Client: The target is a homeodomain phBC6A51-type domain-containing protein from Bacillales.

Target sequence: MKEKYSILDAKQEKAIIALINEPTITRAARAAGIGETTLYRWLQEEGFNKEYRSVRKQALSQTIARLQTGTTKAAETLEEVMDDKEASSSSRVTASKTVLEMAFKAYELEELASKMDDLEKRLDDSLK

Starting binder sequence: SDDDDDSDDKREELREIFKQLRALHPFLVNLKEPAEIVDEIIEKIKKKDKDTKKLVKKVEKRAEKTDDPIAKQMYKLLLEILELI

The predicted pose of the binder on its target:
């Protein structure tokens, strides 16, 4: 494994992990064994804040990949139950209902996606 | 580290933020509250209103209150957008 070159010291790296895993700055500071004031100050520093956001986004990417894989497995399971004439009628109805509910939710999802596209375009234009 | 590089860095960061927002949003339980926040950010930009303090606090409170882990992550990403405005 290639050693990562970091501009942060070991305490700061521990604090970033705590910030990702804890719901509040107070708890993150306690978990990292540092003062809350120190952690607030670090979050205002460009280098620490940028590294924190980078690590958080990497962790989120792993979560997204697992969700996408789980979605594929869930869809396969629903299809198998819907097609299985040996499954209980109630299981087949529940699987069918779940598929229909997801299809009807698509309109709300497209509306939010459209809003996000509009926001991204406006932000990109404002950076010119 | 100079002014020219700051705009390119922000565009790359925004691209990643929106990539993650798009990937997460299909898993939301409640679409209305995150959509409201997106609308409020859009209005800030349209009006060139850089005073984001109240909206930041609103989003922080929603991120703390929600039981939906997908919404919690999306609110954190929206807070990063507000920091770039």
């Amino acid at each position: 494994m290639k050693e990562k070159y970091s501009i942060l010291d070991a305490k700061q790296e521990k604090a970033i992990i705590a910030l990702i895993n804890e719901p509040t700055i107070t708890r993150a500071a306690r978990a990292a064994g540092i003062g809350e004031t120190t952690l607030y100050r670090w979050l205002q520093e460009e280098g620490f804040n940028k590294e924190y956001r980078s690590v958080r986004k990497q962790a989120l990417s792993q979560t997204i990949a697992r969700l996408q894989t789980g979605t594929t497995k869930a869809a396969e399971t629903l299809e198998e139950v819907m097609d299985d004439k040996e499954a209980s009628s109630s299981s087949r109805v529940t699987a069918s209902k779940t598929v229909l509910e997801m299809a009807f939710k698509a309109y709300e999802l497209e509306e939010l996606a459209s809003k996000m596209d509009d926001l991204e375009k406006r932000l990109d234009d404002s950076l010119k | 580290s100079d002014d020219d590089d700051d705009s390119d860095d922000k565009r790359e960061e925004l691209r990643e933020i929106f990539k993650q927002l798009r990937a997460l949003h299909p898993f939301l339980v409640n679409l209305k509250e995150p959509a409201e926040i997106v609308d409020e950010i859009i209005e800030k930009i349209k009006k060139k209103d850089k005073d984001t303090k109240k909206l930041v606090k609103k989003v922080e409170k929603r991120a703390e209150k929600t039981d939906d882990p997908i919404a919690k992550q999306m609110y954190k990403l929206l807070l990063e957008i507000l920091e770039l405005i």

How does this design sit?

Consultant: Its first two helices lie along the target's C-terminal helix, with binder Phe18 against target Met116, Leu119 and Leu123. Its first and fourth helices also meet the target helix carrying Lys57, Leu60 and Ile64. All structures and outcomes here are computed, not measured. Each variant is compared with the reference, the best design so far.

Client: Take mutations K10S and F27V. Binder Lys10 touches target Leu127, and Phe27 target Leu67.

Consultant: This variant is predicted to bind worse. Ser10 still reaches Leu127, but Val27 trades Leu67 for target Thr71. Smaller side chains may cover these leucines less well.

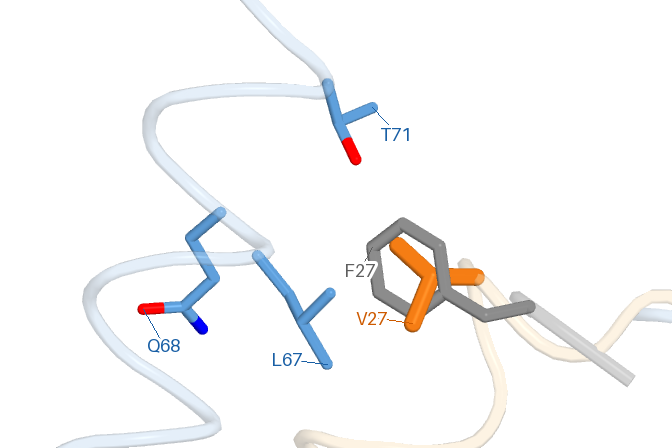
F27V near target Leu67, Gln68 and Thr71, with the old side chain gray, the new one orange and target residues blue. Here and below, any dashes link polar atoms that lie close in one sampled model; only those that persist from model to model count as bonds in the text.

Client: What about Q20L and L31Y? Binder Gln20 hydrogen-bonds to target Ser61 and the Lys57 backbone. Leu31 rests on target Lys105, Glu108 and Leu109.

Consultant: The modelled interface improves, and this becomes the reference. Leu20 gives up the hydrogen bonds but packs against Lys57, while Tyr31 keeps Glu108 and Leu109. Binder Glu80 gains a salt bridge to target Arg53. Better packing may outweigh the lost bonds, though neither mutation can be credited alone.

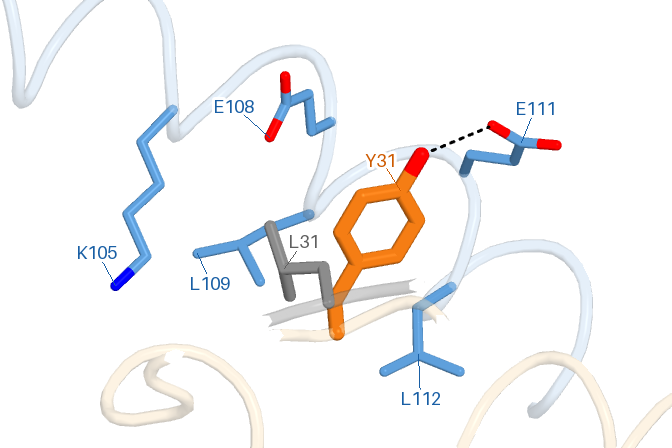
L31Y near target Lys105, Glu108, Leu109 and Leu112.

Client: And R22L with L77K? Binder Arg22 forms salt bridges with target Asp117 and Glu120, and Leu77 touches target Lys57.

Consultant: The variant is expected to be a much weaker binder, with no reliable placement. Leucine cannot pair with those acids, and Lys77 may be repelled by that basic stretch of the target.

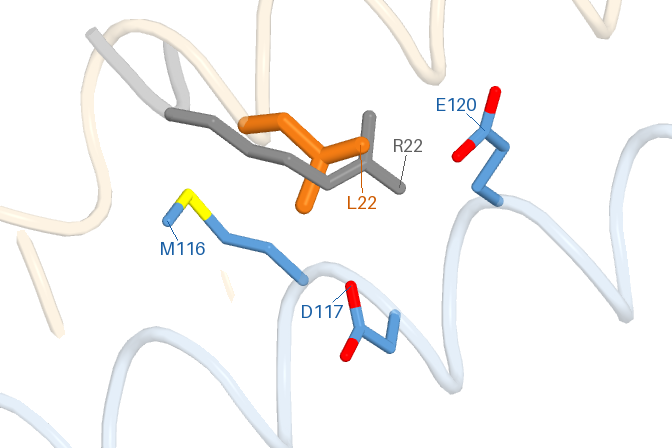
R22L overlaid on the reference pose, near target Asp117 and Glu120.

Client: Consider I41A and E80D. Binder Ile41 contacts target Leu119, while Glu80 pairs with target Arg53, Arg56 and Lys57.

Consultant: The modelled interface deteriorates, and the binder shifts. Ala41 has no lasting contact, and Asp80 keeps only the Arg56 salt bridge, though it now meets target Leu60. Both replacements probably lack reach.

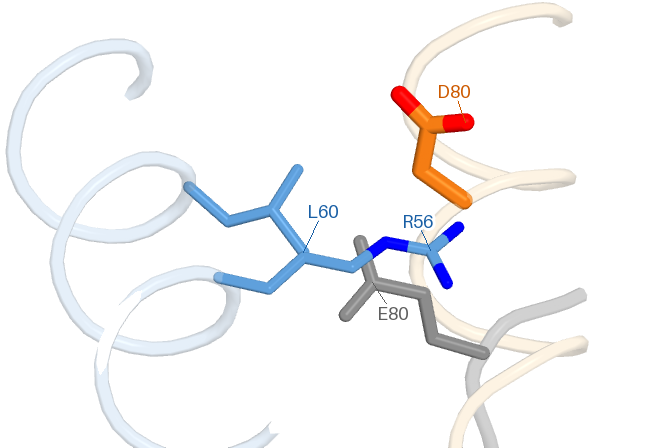
E80D near target Arg56 and Leu60, with the old binder overlaid on the new pose.

Client: How about F27Y and K46Y? Binder Phe27 lies on target Leu67 and Gln68, and Lys46 against the like-charged target Arg122.

Consultant: Predicted binding is far worse, and the arrangement is uncertain. The added hydroxyl at 27 or the ring at 46 might fit poorly, but this pair cannot say which.

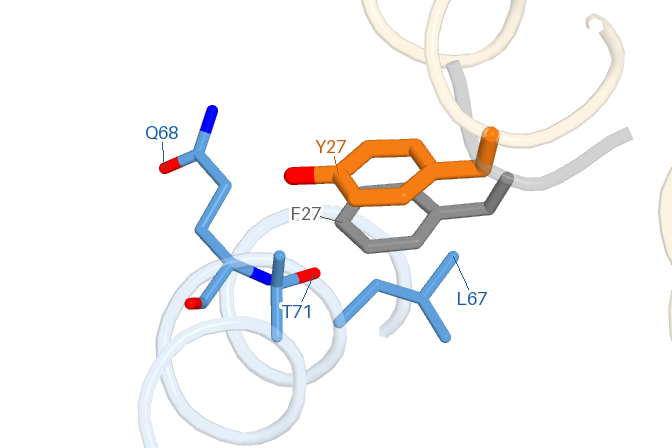
F27Y near target Leu67, Gln68 and Thr71.

Client: Suppose F27V, at that same Leu67 contact, comes with A35Y. Binder Ala35 touches target Lys115.

Consultant: That is expected to be a far weaker binder, without a dependable pose. Valine may again cover too little, while tyrosine could crowd a spot that fits alanine.

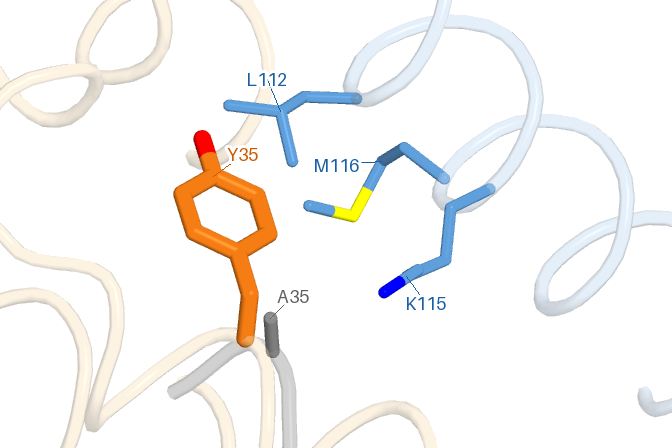
A35Y near target Leu112, Lys115 and Met116.

Client: What does A23V do alone? Binder Ala23 sits against target Ile64.

Consultant: The modelled interface deteriorates sharply, leaving no trustworthy docking. Valine branches right next to the backbone, so it probably needs more room than is available, and it suits a helix less well.

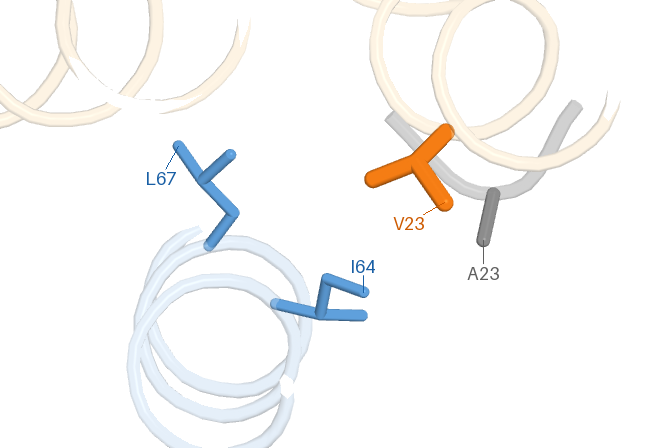
A23V near target Ile64 and Leu67.

Client: And E16N with M74I? Binder Glu16 contacts target Lys57, and Met74 only grazes target Met116.

Consultant: They are predicted to bind much worse, with the placement unresolved. Asparagine removes a negative charge beside a basic patch, and isoleucine might disturb the binder's own packing.

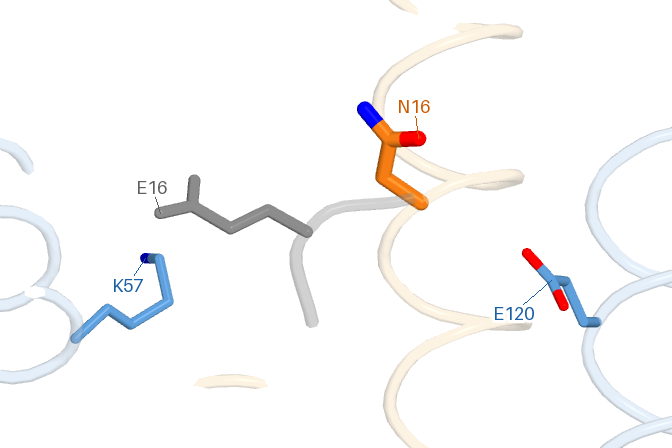
E16N overlaid on the reference pose, near target Lys57 and Glu120.

Client: What about K46Q, where binder Lys46 lies against target Arg122?

Consultant: This is expected to be a much weaker binder, and no convincing pose emerges. Removing a like charge looks helpful, so the contacts do not explain it. With K46Y also in a poor variant, lysine may contribute through its long chain or the binder's overall charge.

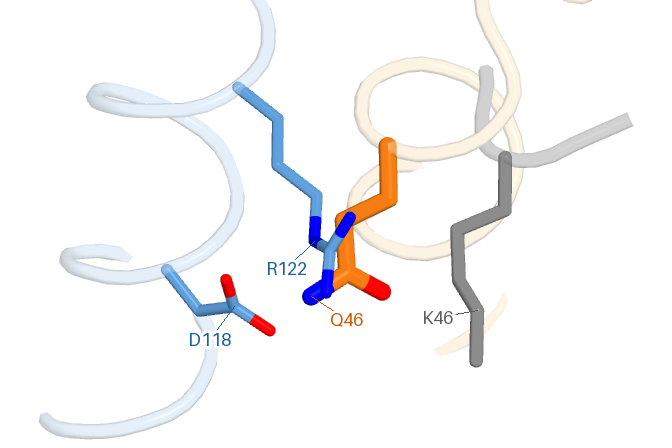
K46Q overlaid on the reference pose, near target Asp118 and Arg122.

Client: Take I45V. Binder Ile45 rests on target Leu123.

Consultant: The variant is predicted to bind better and becomes the reference. Val45 keeps Leu123 and adds target Arg122. Elsewhere, binder Glu16 pairs with target Arg53 and binder Glu60 reaches target Thr24, although some contacts with target Lys57 and Leu60 lapse. Trimming one carbon may let the helices settle differently while keeping the contact hydrophobic.

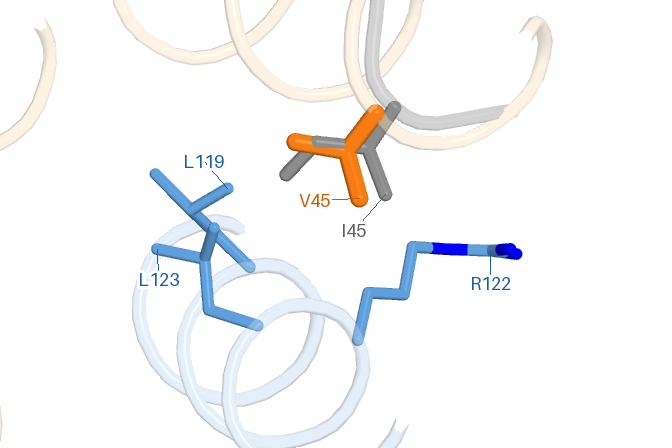
I45V near target Leu119, Arg122 and Leu123, with the old binder overlaid on the new pose.

Client: How do L79M and E80Y fare? Binder Leu79 just brushes target Pro23. Glu80 hydrogen-bonds to target Tyr52 and pairs with target Arg56.

Consultant: The modelled interface deteriorates badly, and the pose is doubtful. Tyrosine cannot form that salt bridge. Together with E80D, this suggests position 80 needs both charge and length, though neither mutation appears alone.

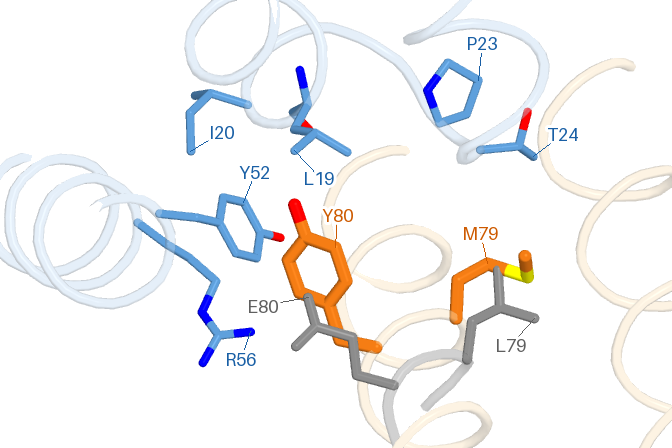
E80Y and L79M overlaid on the reference pose, near target Pro23, Tyr52 and Arg56.

Client: And L21E with D39E? Binder Leu21 touches target Met116, and Asp39 forms a salt bridge with target Lys115.

Consultant: Predicted binding is much worse, with no settled arrangement. Glu39 preserves the charge, so the likelier cause is Glu21, which would put an acid against methionine and near target Asp117 and Glu120.

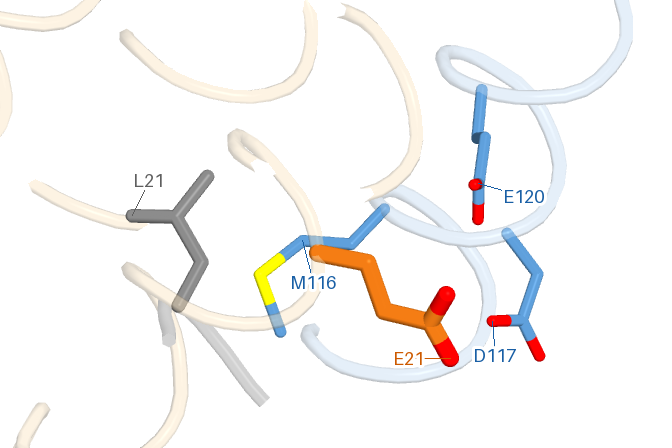
L21E overlaid on the reference pose, near target Met116, Asp117 and Glu120.

Client: Consider L24I and L77A. Binder Leu24 contacts target Ile64, and Leu77 target Arg56.

Consultant: The variant is expected to be a far weaker binder. Neither new residue keeps a stable contact, and binder Glu16 loses its salt bridge to target Arg53. Leucine's shape and reach probably matter at one or both positions.

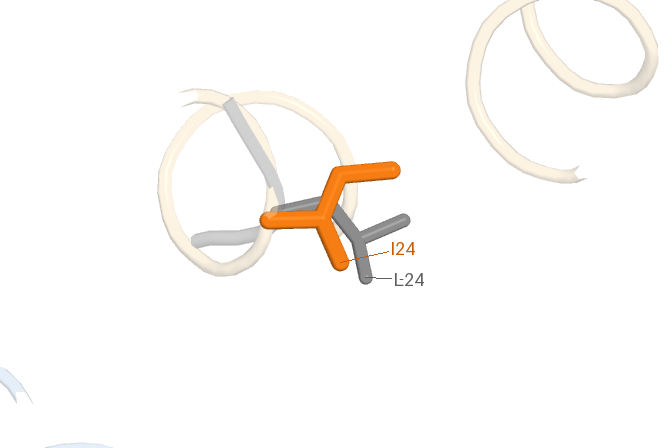
L24I, with the old binder overlaid on the new pose and no target residue close enough to draw.

Client: What about D3N and K72M? Binder Asp3 has no regular contact, and Lys72 touches target Pro23.

Consultant: The modelled interface improves, so both mutations join the reference. Asn3 still has no regular contact, and Met72 stays on Pro23. An uncharged, greasy chain plausibly suits proline's ring, but the contact pattern offers little explanation, and D3N may contribute.

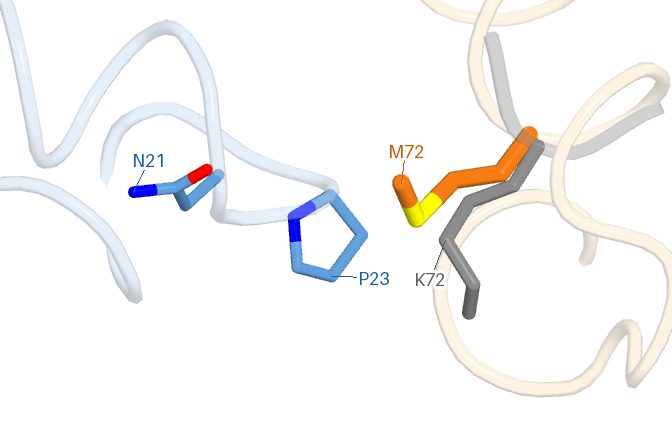
K72M near target Asn21 and Pro23.

Client: Suppose E13I comes with F27Y. Binder Glu13 rests on target Arg53, and Phe27 on target Leu67 and Gln68.

Consultant: Predicted binding is about unchanged, and the reference stays. Ile13 keeps Arg53, and Tyr27 keeps Leu67 but not Gln68. Either ring seems acceptable here, which points toward K46Y in the earlier pairing, although the reference has since changed.

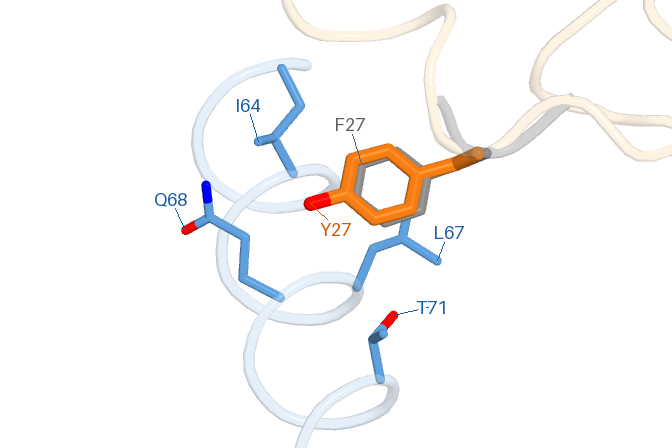
F27Y near target Ile64, Leu67, Gln68 and Thr71.

Client: And R15F with L77W? Binder Arg15 skims target Glu120, while Leu77 lies on target Arg56.

Consultant: The variant is predicted to bind far worse and cannot be placed with confidence. Tryptophan may be too bulky, and Phe15 removes a positive charge near an acidic surface.

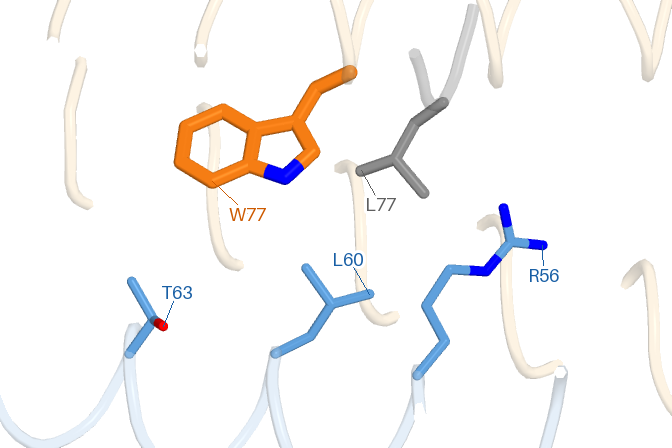
L77W near target Arg56, Leu60 and Thr63.

Client: What does D9Q do? Binder Asp9 has no persistent target contact.

Consultant: The modelled interface deteriorates greatly. Gln9 makes no lasting contact either, so the contacts give no explanation. Aspartate might help stabilize the start of the binder's first helix.

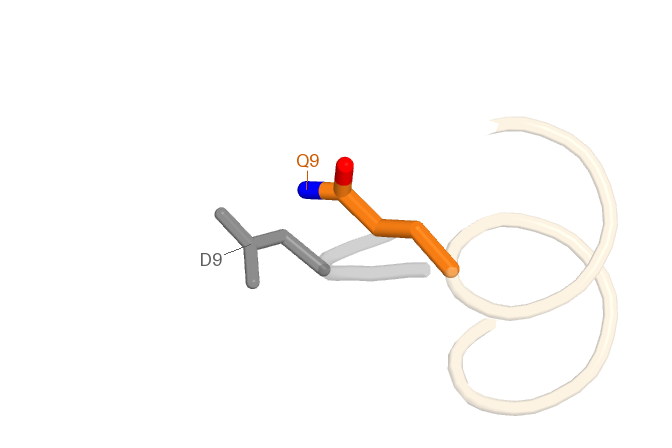
D9Q, with no target residue close enough to draw.

Client: Take K76R and L77Q. Binder Lys76 hydrogen-bonds to the backbone of target Leu19, Ile20 and Glu22, and Leu77 contacts target Arg56.

Consultant: This is expected to be a much weaker binder, with no credible pose. Lysine's compact ammonium tip probably fits those backbone oxygens better than arginine's broad, flat group. Glutamine also makes position 77 polar.

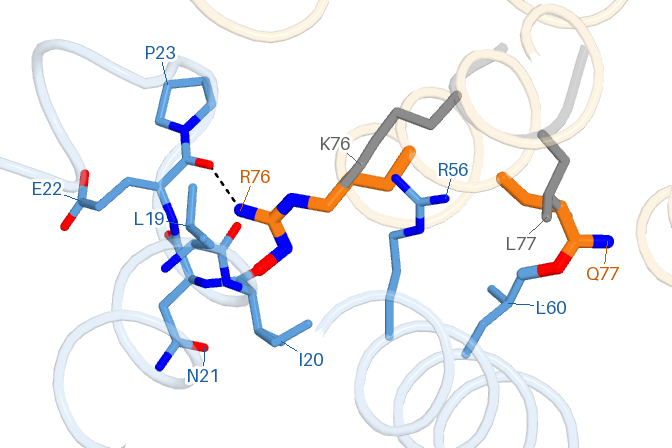
K76R and L77Q near target Leu19, Ile20, Glu22 and Arg56.

Client: Which design is best overall?

Consultant: The one carrying D3N, Q20L, L31Y, I45V and K72M. It is predicted to bind far better than the start, with a confidently modelled interface.

Its sequence: SDNDDDSDDKREELREIFKLLRALHPFLVNYKEPAEIVDEIIEKVKKKDKDTKKLVKKVEKRAEKTDDPIAMQMYKLLLEILELI

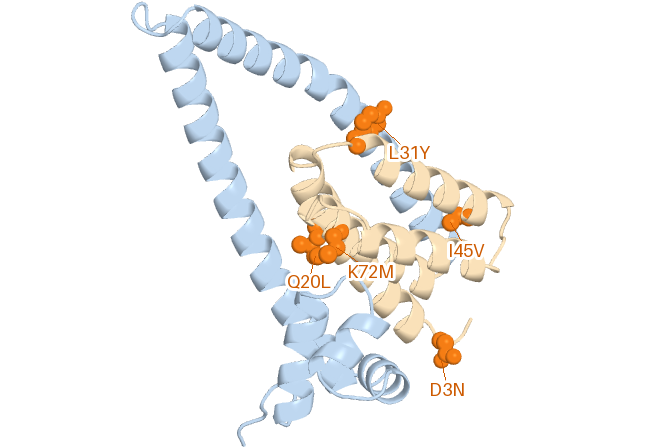
The whole final complex, with the target pale blue, the binder pale orange and the changed side chains as orange spheres.

Client: What does this target want from a binder?

Consultant: The predictions favor hydrophobic cover for target Met116, Leu119 and Leu123, supplied by binder Phe18, Leu21, Ile41 and Val45, with Tyr31 on target Leu112. Along target Leu60, Ile64 and Leu67, they favor binder Leu20, a small Ala23, Leu24 and an aromatic ring at 27.

Around that packing, binder Arg22 pairs with target Asp117 and Glu120, while binder Glu16, Asp39 and Glu80 pair with target Arg53, Lys115 and Arg56, respectively. Binder Lys76 bonds to the target backbone near Pro23, on which binder Met72 rests.

The predictions discourage added bulk at binder positions 23 and 35, an acid at 21, shortening Glu80 and replacing Leu77, although most of that evidence comes from paired mutations. They also favor keeping binder Asp9 and Lys46, whose value the contacts do not reveal.